Client: How does a binder grip helices that offer so few side chains? My target is the glycine zipper family protein from Thalassococcus sp. S3, and I have a 93-residue minibinder.

Target: MLSKLILLAACTEEVDRELVFDGPPGPNAAYDTAYCRGTARTYGVDQLREARQSGALIGGLIGALDADDGDRLDGAIGGAVLGSWAAEQGEFYEIDRARRDILIRCMQGRGHRVIG

Starting binder: DRTEVATEFAEKVVEKYKEIKKAVKNAPTKKEKLEIITKAQDEIVEEIVDAAAELMKKHNLDDGSFYRILIFVAEAQLPFLFPKLKKKVEDDD

In silico complex, binder last:
């Protein structure tokens, strides 16, 4: 379970993956790609922050309650860090896919023949 | 509201883990202790899923993303909790 999350976090983000054009790219494709990627990256920022906060709360409580009395603070900190990271990773898959869709639609709106 | 669910959920997860630790402590042999841990590992995910669903319903939350966060975070903790307990049993006389 955790190893699967770590491996997925190391993969290239969908918003960064090379676009597939139907034919040769247009004259402003490089500039428009950079612009559209920037626009796409604003999507979901609040959702990721909320996921981190919820994950830290849940993970911190679990870690503190499992730890022996002398280790309770360290357990809470470790659990919160792991929980925050895990929650963010879980949200990121859907947000990353949505960001890819935004990138594609942004490019199409600027006249590019992007198919993927 | 979400904070209330998150707190209650974490408490249920820890309560279940404490029940498992108590059962392990009370078992008479190392073999039986390890069997309890293995059975708990097989059962705990369904219990976590059920607990999250119950708490979401109790608090009238209809938020599939938050529901998945509860489960996902709890499942991330399990690879650290059960091996720690298992190693303690294997190391004790």
């Amino acid at each position: 379970m955790l190893s699967k999350l770590i491996l997925l976090a190391a993969c290239t983000e969908e918003v960064d993956r090379e676009l597939v054009f139907d034919g040769p790219p247009g004259p402003n494709a490089a500039y428009d790609t950079a612009y559209c990627r920037g626009t796409a990256r604003t999507y979901g920022v609040d959702q990721l922050r909320e996921a981190r906060q919820s994950g830290a709360l849940i993970g911190g409580l679990i870690g503190a309650l499992d730890a022996d009395d002398g280790d309770r603070l360290d357990g809470a900190i470790g659990g919160a860090v792991l929980g925050s990271w895990a929650a963010e990773q879980g949200e990121f898959y859907e947000i990353d896919r949505a960001r890819r869709d935004i990138l594609i639609r942004c490019m199409q709106g600027r006249g590019h023949r992007v198919i993927g | 509201d979400r904070t209330e669910v998150a707190t209650e959920f974490a408490e249920k997860v820890v309560e279940k883990y404490k029940e498992i630790k108590k059962a392990v402590k009370n078992a008479p042999t190392k073999k039986e202790k390890l069997e309890i841990i293995t059975k708990a590992q097989d059962e705990i995910v369904e219990e976590i899923v059920d607990a999250a669903a119950e708490l979401m319903k109790k608090h009238n939350l209809d938020d599939g993303s938050f529901y998945r966060i509860l489960i996902f975070v709890a499942e991330a903790q399990l690879p650290f909790l059960f091996p720690k307990l298992k190693k303690k049993v294997e190391d004790d006389d």

Consultant: The site mixes glycines and alanines, which leave the backbone exposed, with greasy leucines and isoleucines and a few acidic residues. A binder has to fit that uneven surface, and yours starts without a reliable pose. All structures and outcomes here are model predictions, untested by experiment.

Client: Take the binder mutations V14F+R68Y+Q77W, in helices 1 and 3.

Consultant: The mutant comes out behind in the prediction. It adds three aromatic rings and removes a positive charge, but neither version docks convincingly, so contacts cannot explain the decline. The starting design remains the parent, the best so far.

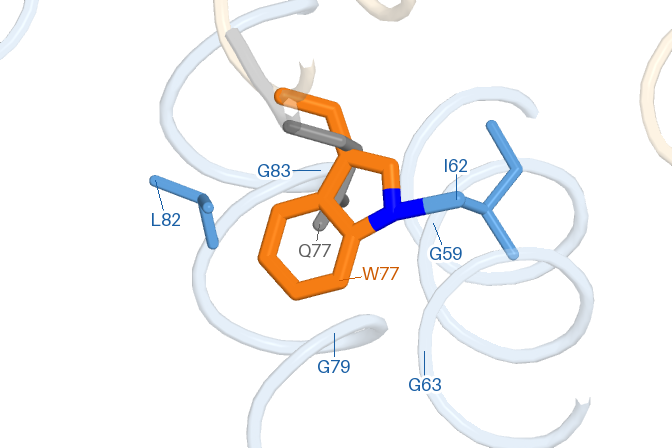
Q77W near target G59, I62, G79 and L82, with the old side chain gray, the new one orange and target residues blue. Dashes in these pictures mark polar contacts in a single prediction; the discussion ignores those that don't recur across predictions.

Client: What about I69F+L70F+F80Y, all in helix 3?

Consultant: Predicted binding is reduced. Two aliphatic side chains become rings and a phenylalanine gains a hydroxyl. With no settled pose before or after, I cannot single out a cause.

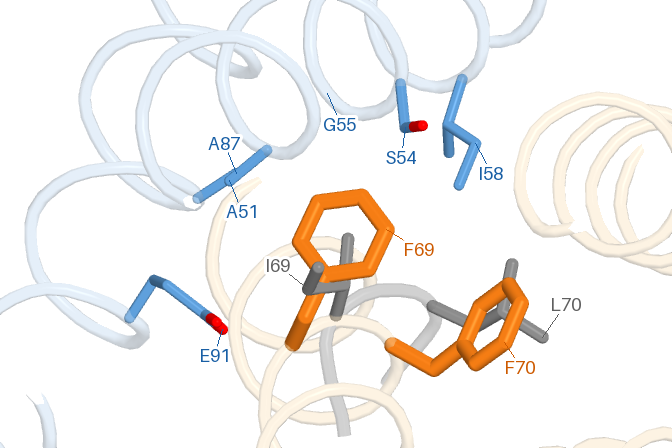
I69F+L70F near target A51, S54, I58 and A87.

Client: And A6L alone, in helix 1?

Consultant: It falls behind the parent in the prediction. Leucine offers more hydrophobic surface than alanine, yet the binder still finds no dependable placement.

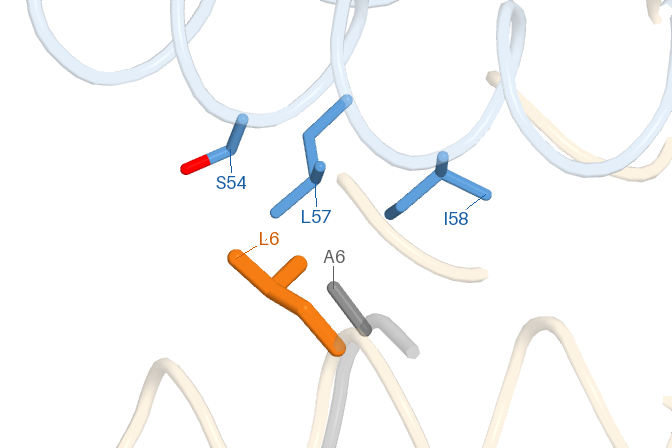
A6L beside target S54, L57 and I58.

Client: How does V14F+Y17S+K21N+V73M fare?

Consultant: The modelled interface deteriorates. Helix 1 gains one ring and loses another, along with a charge, while helix 3 gets a longer side chain. The pose stays uncertain, leaving the reason open.

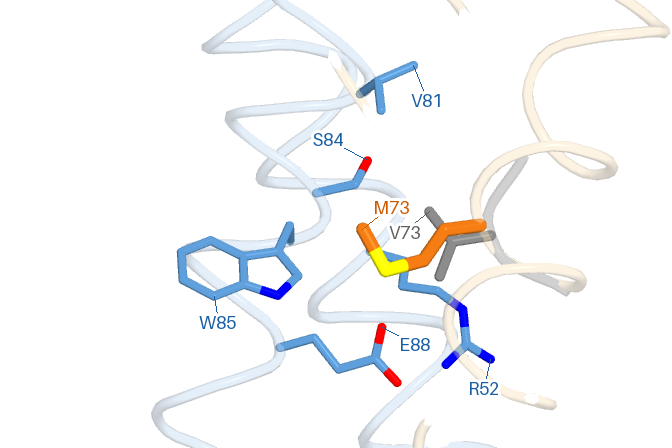
V73M near target R52, V81, W85 and E88, with the old binder laid onto the new pose.

Client: Suppose we make F9K+K21I+P79S+L81F.

Consultant: Predicted binding drops. Charged and hydrophobic residues trade places in helix 1, and helix 3 loses a proline and gains a ring. Again there are no trustworthy contacts to interpret, and the parent stands.

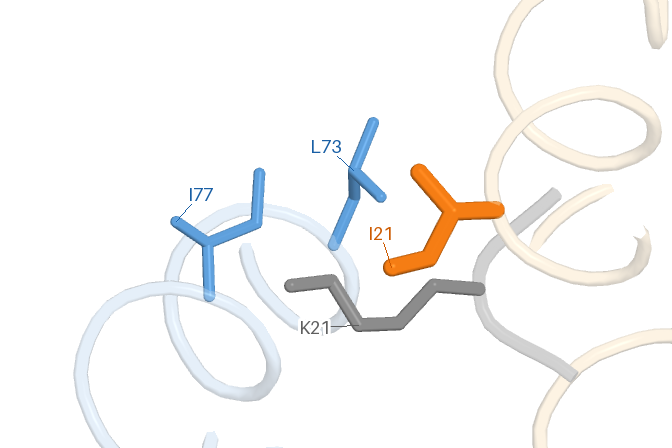
K21I near target L73 and I77, with the old binder laid onto the new pose.

Client: What does V73A do in helix 3?

Consultant: The modelled interface improves. A defined pose appears, with binder A73 resting against target G55 and I58. Glycine has no side chain, so a lone methyl group probably lets the helices approach more closely than branched valine allows. This mutant becomes the parent.

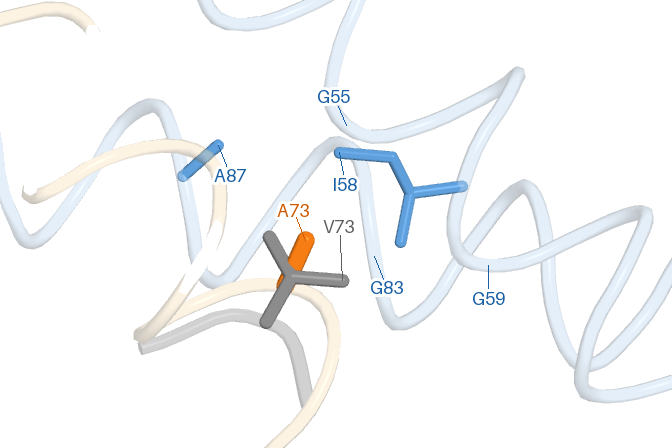
V73A facing target G55, I58, G59 and G83.

Client: Then Q77V, one turn along?

Consultant: Predicted binding is reduced. In the parent, binder Q77 lies against target I62 and hydrogen-bonds to the backbone of target G79. Valine cannot make that side-chain bond, which may be why the pose becomes unreliable.

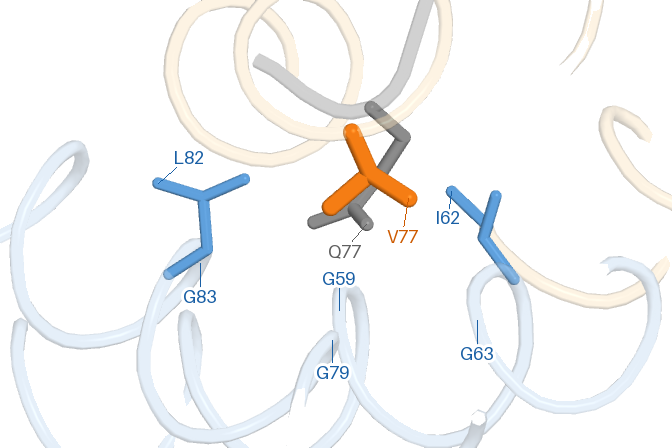
Q77V among target G59, I62, G79 and L82.

Client: How about A10S+V14A+K21R+Q77S?

Consultant: That comes out far behind in the prediction, with no firm pose. In the parent, binder A10 contacts target I58 and L61, V14 meets target I62 and L65, and K21 grazes target L65 and D68. Serine may be too short to replace the backbone bond of binder Q77, but the four mutations cannot be separated.

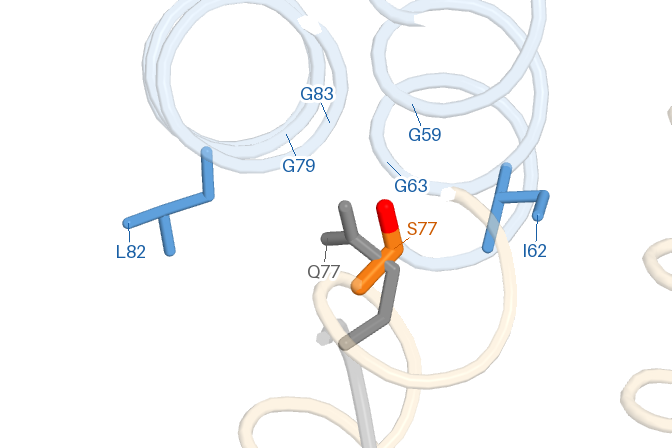
Q77S near target G59, I62, G79 and L82.

Client: And A10Q by itself?

Consultant: The modelled interface deteriorates sharply, and the docking is no longer credible. Binder A10 sits against target I58 and L61, where a long polar side chain probably lacks both room and a hydrogen-bond partner.

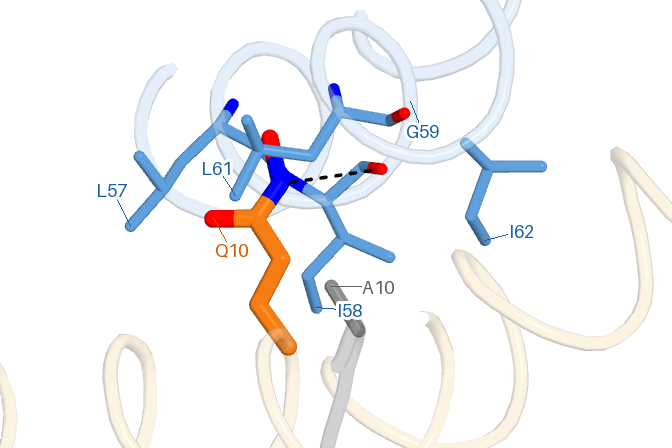
A10Q beside target L57, I58, L61 and I62.

Client: What happens with R2K+A10S+E35A+F72N?

Consultant: Predicted binding is greatly improved. Binder K2 keeps arginine's salt bridge to target E50 and also packs against it. S10, still small, holds target L61 but gives up I58. In helix 3, F72 lay on target G90, whereas N72 only brushes target A86, A87 and G90. Position 35, in helix 2, makes no lasting contact either way, and binder D63 now sits near the like-charged target E50.

These contacts do not readily explain so large a gain, and no single mutation earns the credit. All four go into the parent.

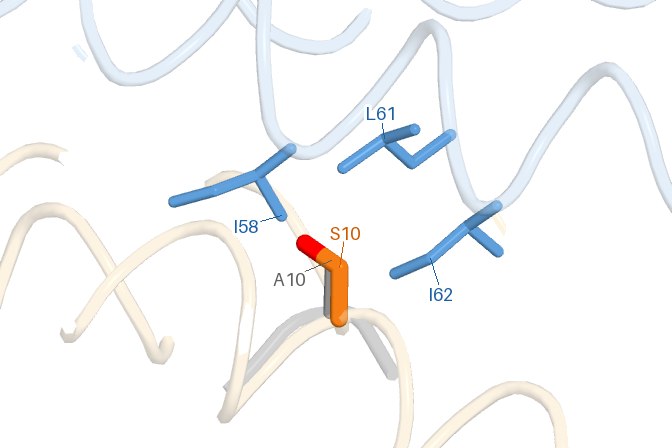
A10S next to target I58, L61 and I62.

Client: What of F80H, in helix 3?

Consultant: Predicted binding is essentially unchanged. Phenylalanine leans on target L82, while the more polar histidine merely skims target D66, and binder Q77 picks up target G59. The L82 contact seems dispensable or compensated. The parent keeps F80.

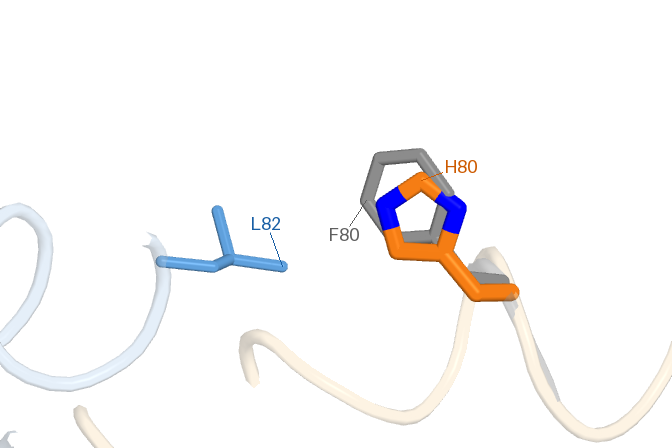
F80H beside target L82.

Client: Consider K21R+R68H+N72L+K84G.

Consultant: The prediction puts it well behind. Binder R68 had salt bridges to target E91 and E94, and K84 had one to target D66; histidine and glycine make no stable contact. R21 gains a hydrogen bond to the backbone of target L65, and L72 touches as lightly as asparagine did. Losing positive charges opposite acidic residues is the likeliest cause, though it is not isolated.

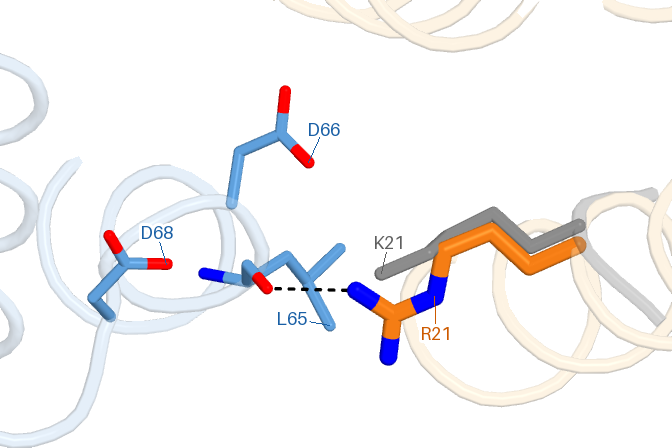
K21R near target L65, D66 and D68.

Client: And V14I+A73D+A76N+L81K?

Consultant: Predicted binding falls steeply, and the pose is lost. In the parent, binder V14 meets target I62 and L65, A73 meets target G55, I58 and G83, A76 meets target L82, and L81 meets target D66. I suspect the two alanine replacements, since burying a carboxylate and an amide against that tight, nonpolar surface should be costly. The other two may contribute.

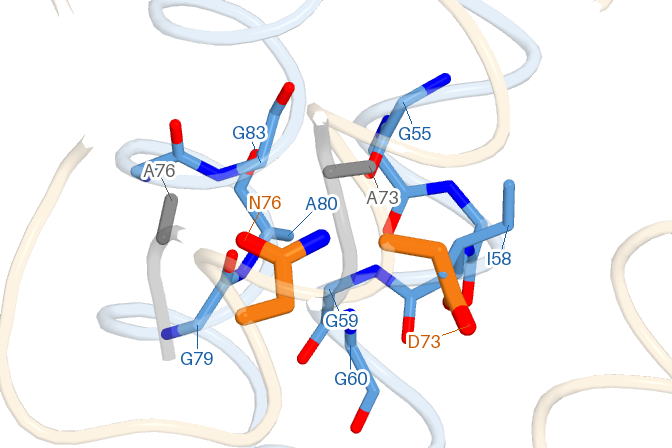
A73D+A76N near target G55, I58, L82 and G83, with the mutant laid onto the earlier design's pose.

Client: What does L70F do alone?

Consultant: The modelled interface deteriorates. Both side chains pack on target I58. Binder R68 adds packing with target E94, and binder D63 is no longer close to target E50, neither of which explains a decline. Perhaps the rigid ring fits less well than leucine.

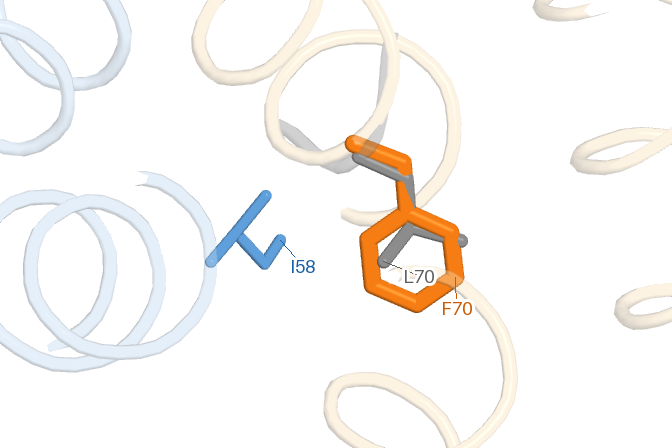
L70F against target I58.

Client: How about E4D+A6I+V14A, all in helix 1?

Consultant: It comes out ahead in the prediction. Binder I6 reaches target L57 as well as I58, which alanine already touched. Position 14 shifts from target I62 and L65 to L65 and D66, while position 4 has no regular contact before or after.

Their neighbours adjust too: binder E11 gains target L65, Y17 moves from target L65 to I62, and K18 hydrogen-bonds to the backbone of target L65. Binder Q77 lets go of the target G79 backbone, and D63 is clear of target E50. More bulk at 6 and less at 14 may seat the helix better, but that is an inference about the group. All three carry forward.

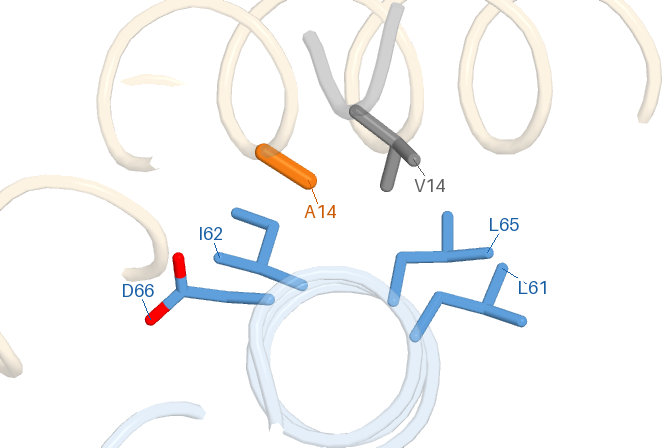
V14A near target L61, I62, L65 and D66.

Client: What does Q77V do on this parent?

Consultant: Predicted binding is reduced, although a pose survives. Here binder Q77 hydrogen-bonds to the backbone of target G59 and packs on target I62. Valine touches target G59, I62 and G79 without that bond. Binder S65 gains a hydrogen bond to target Q47, but the new contacts of E11, Y17 and K18 disappear. Both parents suggest that greasy packing cannot replace glutamine's amide.

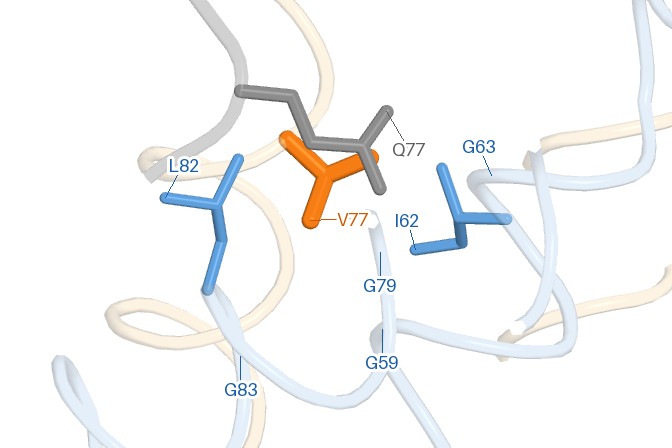
Q77V among target G59, I62, G63 and G79.

Client: And T3M+D50S+L70F?

Consultant: The modelled interface deteriorates badly, leaving no reliable pose. Binder T3 in helix 1 and D50 in helix 2 had no steady hold on the target, while L70 packed on target I58. L70F was unfavorable alone on the previous parent, so it may contribute, but indirect effects of the others are possible.

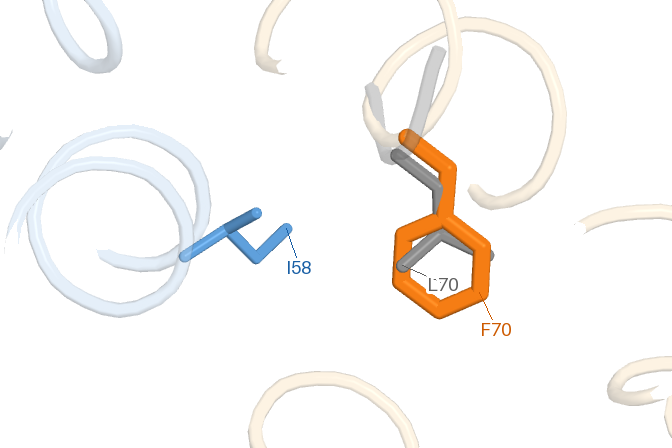
L70F beside target I58, with the mutant laid onto the earlier design's pose.

Client: What about I69W, in helix 3?

Consultant: It lands far behind in the prediction. Binder I69 nestles among target A51, S54, A87 and E91, and with tryptophan the binder no longer docks clearly. The large indole probably overfills that space and holds the helices apart.

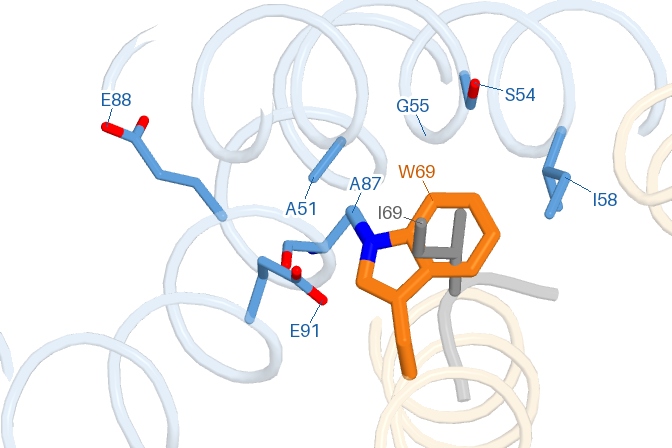
I69W among target A51, S54, A87 and E91.

Client: Which design is best overall?

Consultant: The one carrying R2K+E4D+A6I+S10 from A10S, together with V14A+E35A+F72N+V73A. Its predicted binding is greatly improved over the start, and its modelled interface is well defined.

Final binder: DKTDVITEFSEKVAEKYKEIKKAVKNAPTKKEKLAIITKAQDEIVEEIVDAAAELMKKHNLDDGSFYRILINAAEAQLPFLFPKLKKKVEDDD

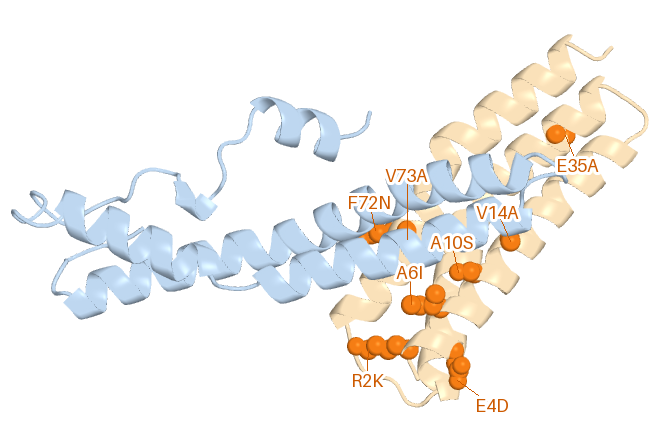
The whole final complex, with the target pale blue, the binder pale orange and side chains that differ from the start as orange spheres.

Client: So what does this target want from a binder?

Consultant: The predictions favor two helices with small residues where they approach the target closely. In binder helix 3, that means alanine at 73 against target G55, I58 and G83, with A76 on target L82. Medium aliphatic side chains, I69 and L70, sit alongside, and Q77 supplies an amide for the exposed backbone at target G59.

Binder helix 1 follows the hydrophobic ridge of target L57, I58, L61, I62 and L65, using I6, F9, V13 and Y17, with small residues at 10 and 14. At the edges, positive charges meet the acids: binder K21 pairs with target D66, and binder R68 with target E91.

The predictions argue against bulky rings at binder positions 69 and 70, glutamine at 10, and valine at 73 or 77. Less certainly, because those mutations came in groups, they also disfavor polar residues at 73 and 76 and stripping away the positive charges that face the target's acids.